Nanobody design against a PqqD family protein

The chemical problem at this site was how to cover a mixed surface. The target, a PqqD family protein of the HPr-rel-A system from Aromatoleum, presented strands rich in aromatic and aliphatic side chains, with acidic residues among and around them. A binder had to bury the greasy parts without stranding charges or backbone polar groups away from water.

The target sequence was: MTLSVLHGRAFVFSPQWRDEGVSVLFDSNSGDYWLLSPLAREIVRHATEAGPADASAMIRHVGTQAVVLDGVDSGEATIRRVIDELVQLSILAHT

The starting nanobody was: QVQLVESGGGLVQAGGSLRLSCAASGRTSSIGMAGWFRQAPGKERESVAAIFFRGGWTHYADSVKGRFTISRDNSKNTVYLQMNSLKPEDTAVYYCAAREPPRRLARPPPDYWGQGTQVTVSS

Modelled complex:
Amino acid sequence: MTLSVLHGRAFVFSPQWRDEGVSVLFDSNSGDYWLLSPLAREIVRHATEAGPADASAMIRHVGTQAVVLDGVDSGEATIRRVIDELVQLSILAHT
Amino acid sequence: QVQLVESGGGLVQAGGSLRLSCAASGRTSSIGMAGWFRQAPGKERESVAAIFFRGGWTHYADSVKGRFTISRDNSKNTVYLQMNSLKPEDTAVYYCAAREPPRRLARPPPDYWGQGTQVTVSS
Repeated sequence: MTLSVLHGRAFVFSPQWRDEGVSVLFDSNSGDYWLLSPLAREIVRHATEAGPADASAMIRHVGTQAVVLDGVDSGEATIRRVIDELVQLSILAHT
Repeated sequence: QVQLVESGGGLVQAGGSLRLSCAASGRTSSIGMAGWFRQAPGKERESVAAIFFRGGWTHYADSVKGRFTISRDNSKNTVYLQMNSLKPEDTAVYYCAAREPPRRLARPPPDYWGQGTQVTVSS
């Protein structure tokens, strides 16, 4: 199963806020925005940079980065849940 | 619900300046970001500038960076677009927009739009 950024998005990331690590994801094409946790930000950043990627490989990669970034529940189940939410929000897509 | 009213548009010579205002009324405490979009005849609407209230982050389209500045006066519930060094290519109807912060697992929250104000830059 492959994940990619939804076609037609022009994403820009704000800096992360110091005390929460939250950042803004802004789509300049639609004007939509979302608030991303550090984990969600890393997932979207990786999908943007790597292009379409196998979901298992993404989960493994993000798992190692999320422990460093978040320091909180970054297990596979949590990463899968966040990926599912990003797909529901039309930020990512299965391809 | 939120109402947005734009003002400050008009006709200006190339190289000139205009300041657009977007006054918000109603339930303005529910707004998390505001921005300016523009649409020229025969073109699709495009984002010009955005300001995100938490953290104060701003974003600009590449075509206006260094010339336009978005700012906010929270005490007056007003967002401004200072437009300097205007070019004929900046001619468009400018719309103010605002959005509530997104909620988890929700459809995009409601957005609010003003009526638009015409900016015409003559050569």

All structures and outcomes here are model predictions, untested by experiment. Numbering is sequential along each chain rather than by an antibody scheme. Every swap was made in the binder, and each trial was compared with the working design, the best up to that point.

At the start, the nanobody's CDR2 lay over target V12 to P15, W17, V24 and F26. Its CDR3 ran along target G31 to W34 and reached toward the helix bearing E85.

Trial 1 changed G to K at position 55 in CDR2, and R to I at position 104 and L to D at position 105 in CDR3. The glycine had grazed target W17, the arginine had paired with target E85 while lying near the like charge of R81, and the leucine had packed against E85. The variant ranked higher and became the working design. K55 now lay against target W17 and E20 and formed salt bridges with D19 and E20, while I104 packed on target V22 and S37. D105 made a backbone-to-backbone hydrogen bond with target L35 and bonded to both the backbone and side chain of S37. Charge pairing and a better-anchored CDR3 could both have helped, but the trial could not separate them.

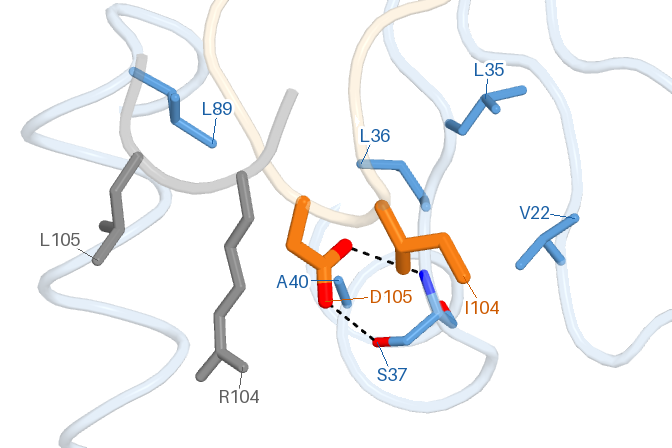
R to I at position 104 and L to D at position 105 near target V22, L35 and S37, with the old binder laid onto the new pose, old side chains gray, new ones orange and target residues blue. In every panel, a dashed line is a polar contact in that particular model; the text follows the consensus of the predictions, so the two can differ.

Trial 2 swapped R to P at position 103, a CDR3 residue that only brushed target L35. The ranking was essentially unchanged, and the swap was dropped. Proline was just as peripheral, suggesting that this side chain contributed little.

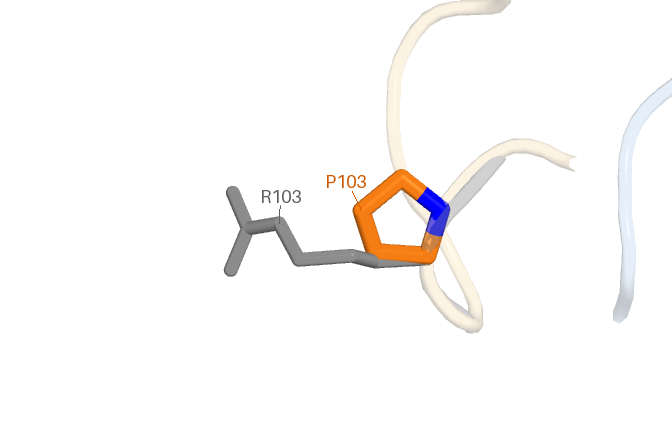
R to P at position 103, with no target residue near enough to be drawn.

Trial 3 changed W to L at position 57, where the CDR2 tryptophan spread across target V12, F13, S14, P15, W17 and V24. This ranked far lower, and no reliable pose emerged. Leucine is hydrophobic too, but probably could not replace the broad, flat indole over so wide a patch.

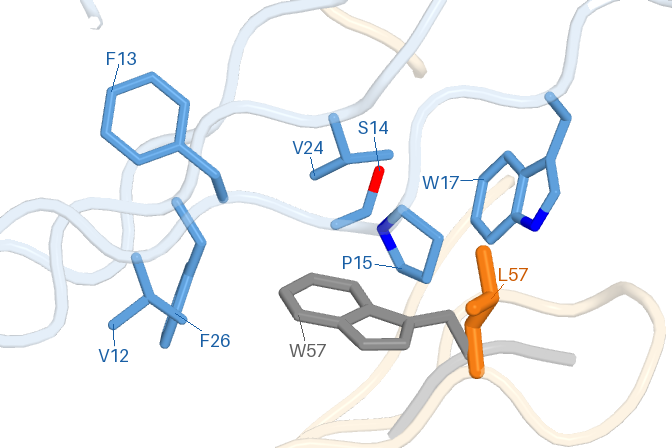
W to L at position 57, laid onto the earlier pose beside target V12 to P15, W17 and V24.

Trial 4 made three CDR3 swaps: P to S at position 101, A to I at position 106 and P to S at position 108. P101 had skimmed target Y33 and A106 had skimmed W34 and L89, whereas P108 sat against target D32, Y33 and W34. The combination ranked lower. S101 and I106 remained marginal, S108 found no stable contact, and D105 lost its backbone bond to target L35. Removing two prolines may have loosened the loop as well as costing packing, though no single swap could be blamed.

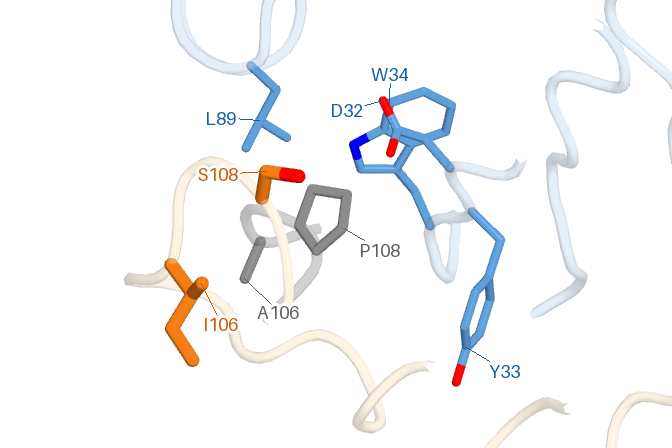
A to I at position 106 and P to S at position 108, with target D32, Y33, W34 and L89.

In trial 5, CDR3 received R to E at position 99 and E to I at position 100. The arginine had donated a hydrogen bond to the backbone of target G31 and rested along G31 to Y33, while the glutamate hardly reached Y33. The pair ranked far lower, with no dependable placement on the target. A carboxylate cannot donate that bond and would sit near the acidic target D32, a plausible penalty, although the isoleucine may have contributed.

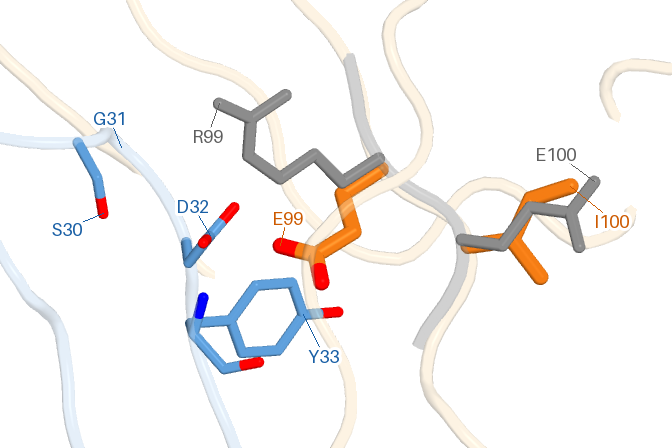
R to E at position 99 and E to I at position 100, laid onto the earlier pose beside target S30 to Y33.

Trial 6 combined R to K at position 54, whose arginine paired with target E20 and touched V22, with R to Q at position 99, the residue lying along target G31 to Y33. It ranked about level and was not kept. K54 preserved the salt bridge, Q99 retained only the packing on target Y33, and binder F52 traded target F26 for W17 and L35. In this setting, a positive charge at position 99 appeared dispensable.

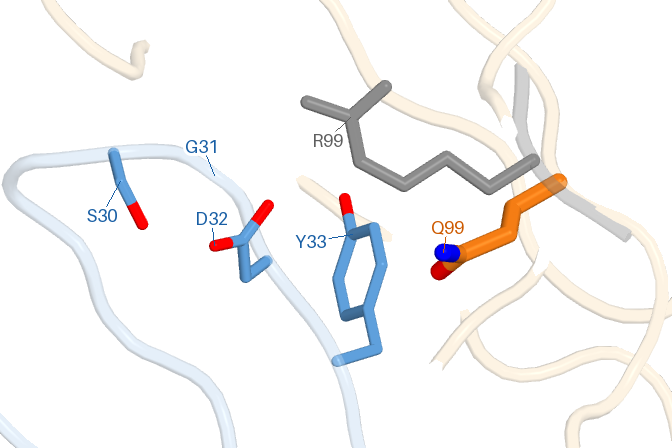
R to Q at position 99, with target S30, G31, D32 and Y33.

Trial 7 changed D to V at position 105, where the aspartate was hydrogen-bonded to target L35 and S37. The design ranked far lower and could not be placed with confidence. Valine cannot make the side-chain bonds, and its branching next to the main chain may also have hindered the backbone pairing with L35.

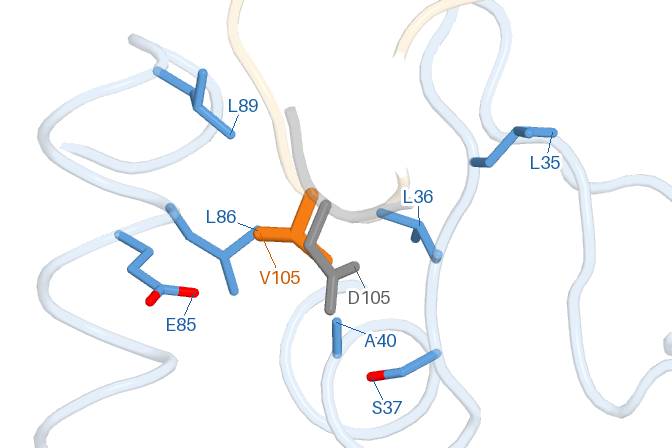
D to V at position 105, with target L35, L36, S37 and neighboring helix residues.

Trial 8 brought G to D at position 32 and M to V at position 33 in CDR1, along with P to F at position 102 in CDR3. The glycine had barely met target Y33, the methionine had packed on target F26 and Y33, and the proline had lain against target Y33, W34 and L35. A far lower ranking followed, without a trustworthy pose. Valine may have been too short or phenylalanine too bulky, but the causes were entangled.

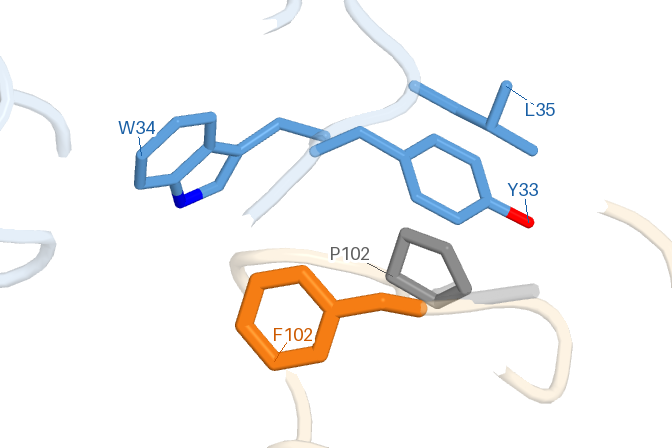
P to F at position 102, laid onto the earlier pose beside target Y33, W34 and L35.

Trial 9 swapped K to Y at position 55, where lysine covered target W17 and paired with D19 and E20. The ranking hardly moved, so lysine stayed. Tyrosine gave up the salt bridges but packed on target W17, V24 and L35, apparently an even trade of charge pairing for hydrophobic burial.

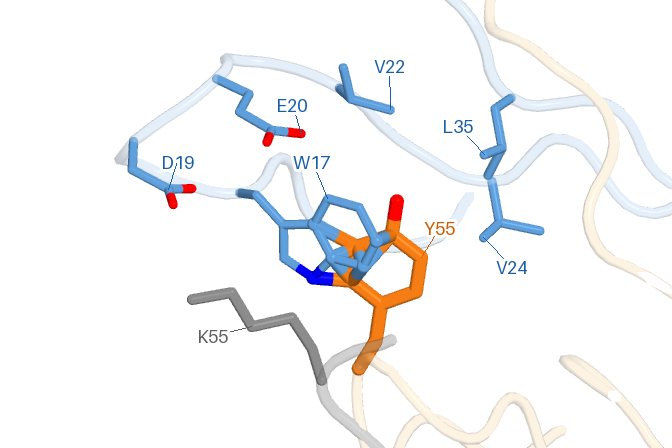
K to Y at position 55, with target W17, D19, E20, V24 and L35.

Trial 10 changed G to D at position 32, D to M at position 105 and R to S at position 107. The old residues had, respectively, grazed target Y33, bonded to target L35 and S37, and packed on target L89. This variant ranked about the same and was set aside. The new aspartate hydrogen-bonded to target Y33, and the serine made only glancing contacts. M105 kept the backbone bond to target L35 and reached L36, A40 and L86. The S37 bonds thus seemed replaceable in this combination, perhaps because unbranched methionine added packing without upsetting the main chain. Tolerance of the aspartate also shifted suspicion in trial 8 toward the other two swaps.

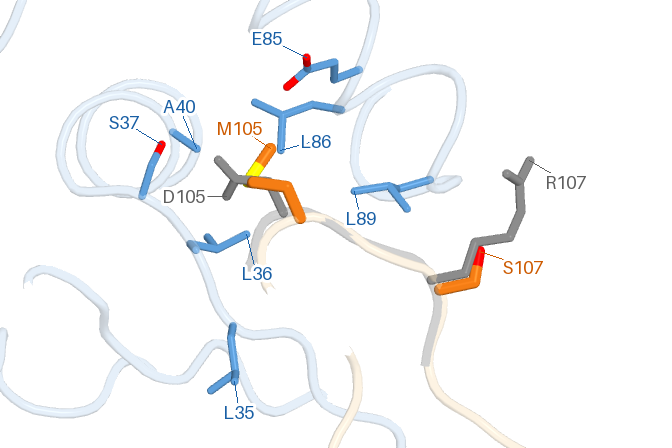
D to M at position 105 and R to S at position 107, with target L35, L36, S37, A40, L86 and L89.

Trial 11 introduced G to T at position 32, F to I at position 52 and W to L at position 57. The glycine was at the fringe of target Y33, the phenylalanine sat on target V24, F26 and Y33, and the tryptophan covered the patch around target P15. The result ranked far lower and had no credible pose. Leucine at position 57 had done as much alone, so little could be learned about its companions.

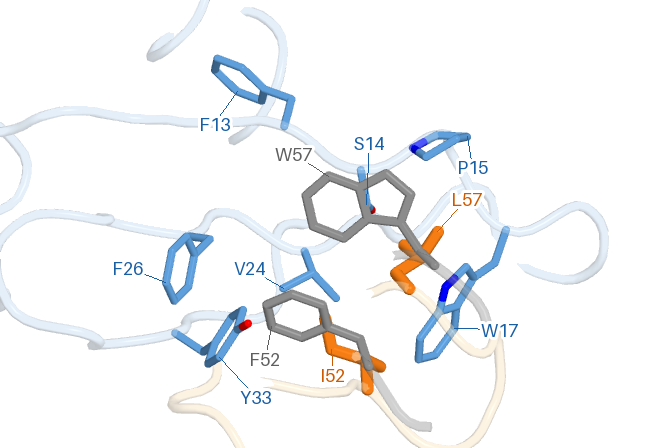
F to I at position 52 and W to L at position 57, with target P15, W17, V24, F26 and Y33.

Trial 12 paired R to I at position 54 with E to D at position 100. The arginine had formed a salt bridge with target E20 and touched V22, and the glutamate had only skimmed target Y33. The variant ranked higher, and both swaps entered the working design. I54 packed against target W17 and E20, while the backbone of D100 hydrogen-bonded to target Y33. With K55 still supplying a positive charge nearby, position 54 may have been better used for packing, though either swap could have produced the gain.

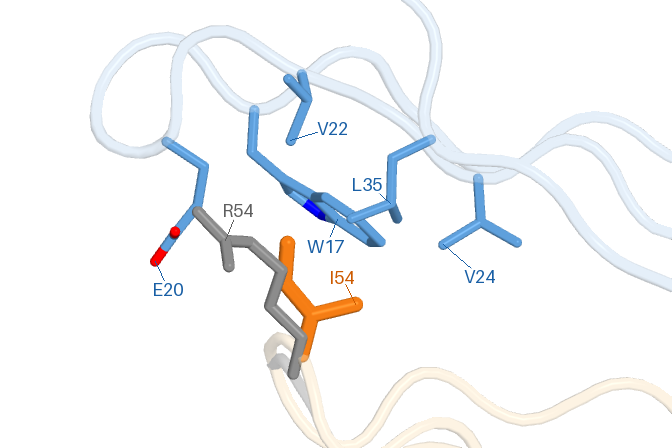
R to I at position 54, with target W17, E20 and V22.

Trial 13 changed A to G at position 50, a CDR2 residue resting on target F26, and D to G at position 100, whose backbone bonded to target Y33. It ranked lower. G100 kept that bond, but G50 had no lasting contact, and binder P102 came away from target W34. The missing methyl group and a more flexible CDR3 were both possible causes.

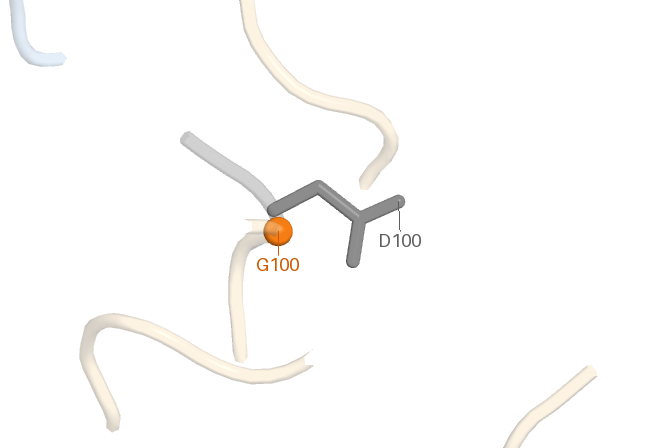
D to G at position 100, with no target residue within drawing range.

Trial 14 made W to V at position 57, R to Q at position 99 and P to L at position 102. These residues had respectively covered the target's P15 patch, bonded to the backbone of target S30 and G31, and packed along target Y33 to L35. The design ranked far lower, leaving its pose uncertain. Glutamine had been tolerated earlier, so the lost indole was the likeliest cause, with the lost proline possibly adding to it.

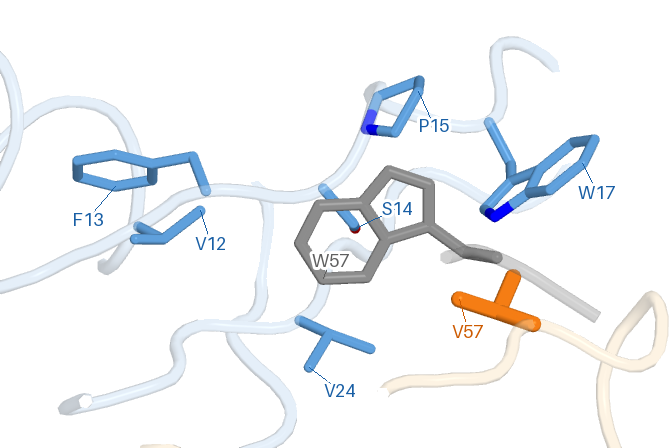
W to V at position 57, with target V12 to P15, W17 and V24.

Trial 15 tested R to W at position 99, where the arginine bonded to the target's S30 and G31 backbone and lay against Y33. This swap ranked far lower and yielded no convincing complex. Since glutamine had been accommodated, the rigid bulk of tryptophan seemed a better explanation than the loss of charge.

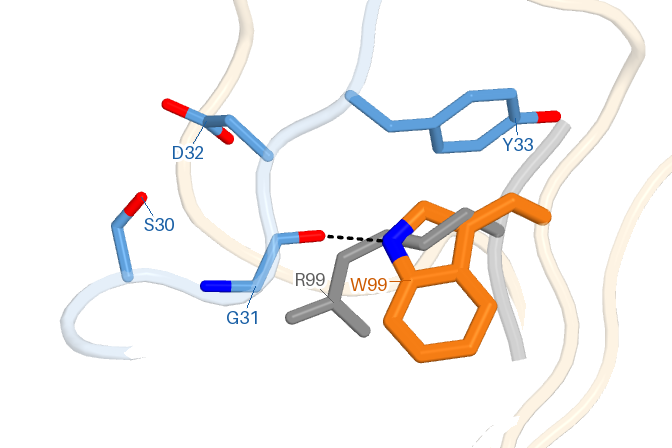
R to W at position 99, with target S30 to Y33.

Trial 16 changed K to G at position 55, where lysine packed on target W17 and E20 and paired with D19. The reversion ranked far lower. Glycine scarcely reached W17, and binder I54 lost its contact with target E20. Taken with the tyrosine result, this suggested that the position needed a substantial side chain against W17, charged or not.

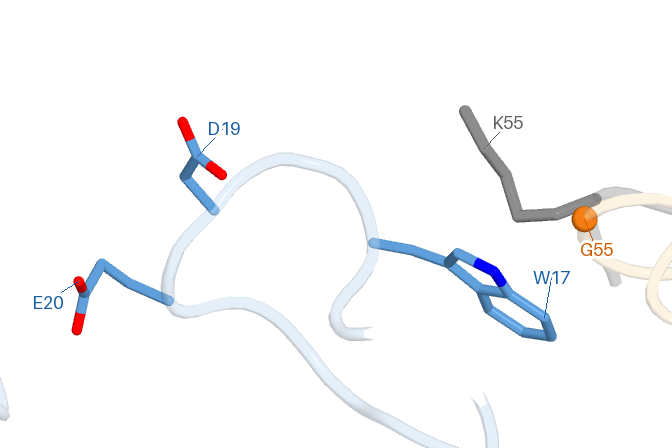
K to G at position 55, with target W17, D19 and E20.

Trial 17 swapped P to E at position 101, a residue that just brushed target Y33. It ranked higher and was carried forward. E101 packed on target L35 and D105 packed on target S37, although D100 lost its bond to target Y33 and D105 came near the like charge of target E85. The glutamate made no salt bridge, so added packing or a small adjustment of the loop may have been responsible. The contacts did not fully explain the gain.

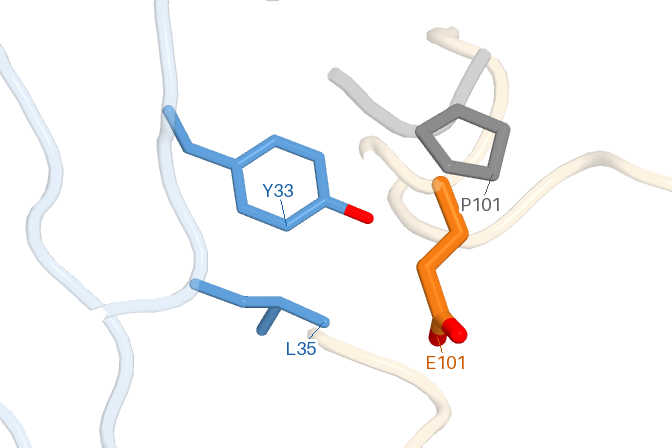
P to E at position 101, with target Y33 and L35.

Trial 18 combined K to G at position 55, E to P at position 101 and D to L at position 105. The lysine had engaged target W17, D19 and E20, the glutamate target L35, and the aspartate target L35 and S37. Together they ranked far lower. G55 and P101 made only faint contacts, while L105 kept the backbone bond to target L35 and packed on A40 and L89 in place of the S37 bonds. Glycine at position 55 had already caused a large drop alone, so the leucine's own effect remained unclear.

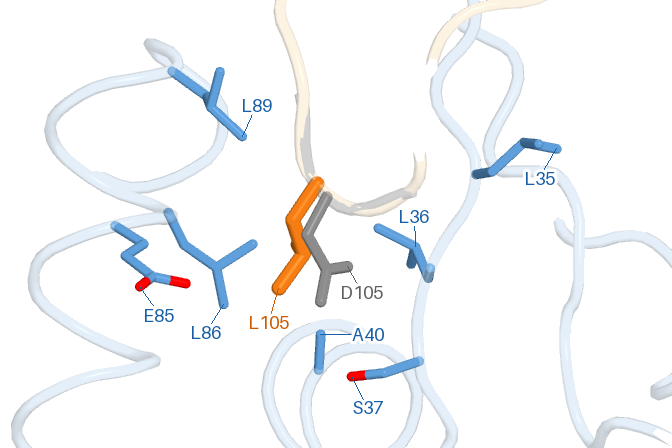
D to L at position 105, with target L35, S37, A40 and L89.

The best design overall came from trial 17. It carried I54, K55, D100, E101, I104 and D105, ranked far higher than the start, and had a confidently predicted interface.

Its sequence was: QVQLVESGGGLVQAGGSLRLSCAASGRTSSIGMAGWFRQAPGKERESVAAIFFIKGWTHYADSVKGRFTISRDNSKNTVYLQMNSLKPEDTAVYYCAARDEPRIDARPPPDYWGQGTQVTVSS

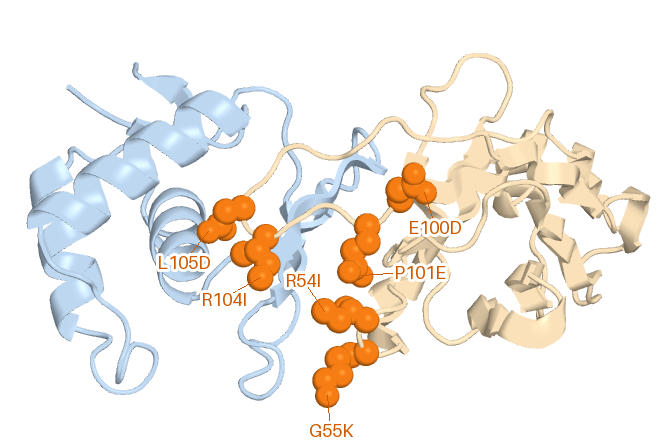
The final complex, with the target pale blue, the binder pale orange and side chains that differ from the start as orange spheres.

For this target, the predictions favored a broad aromatic side chain at binder position 57, with tryptophan covering target V12 to P15, W17 and V24. Position 55 needed a large residue against target W17, either lysine reaching the acidic loop or tyrosine adding packing. In CDR3, they favored a slender hydrogen-bond donor at position 99, arginine or possibly glutamine, and glutamate over proline at position 101. Position 105 did best paired through its backbone with target L35, with aspartate bonding to S37 or, in one combination, methionine packing nearby.

Binder M33, A50, F52, P102 and P108 packed on the target's aromatic strands and seemed worth keeping, though none was tested alone, and the same caution applied to I54, D100 and I104. The clearest things to avoid were a smaller aliphatic residue at position 57, glycine at 55, tryptophan and probably an acid at 99, and valine at 105.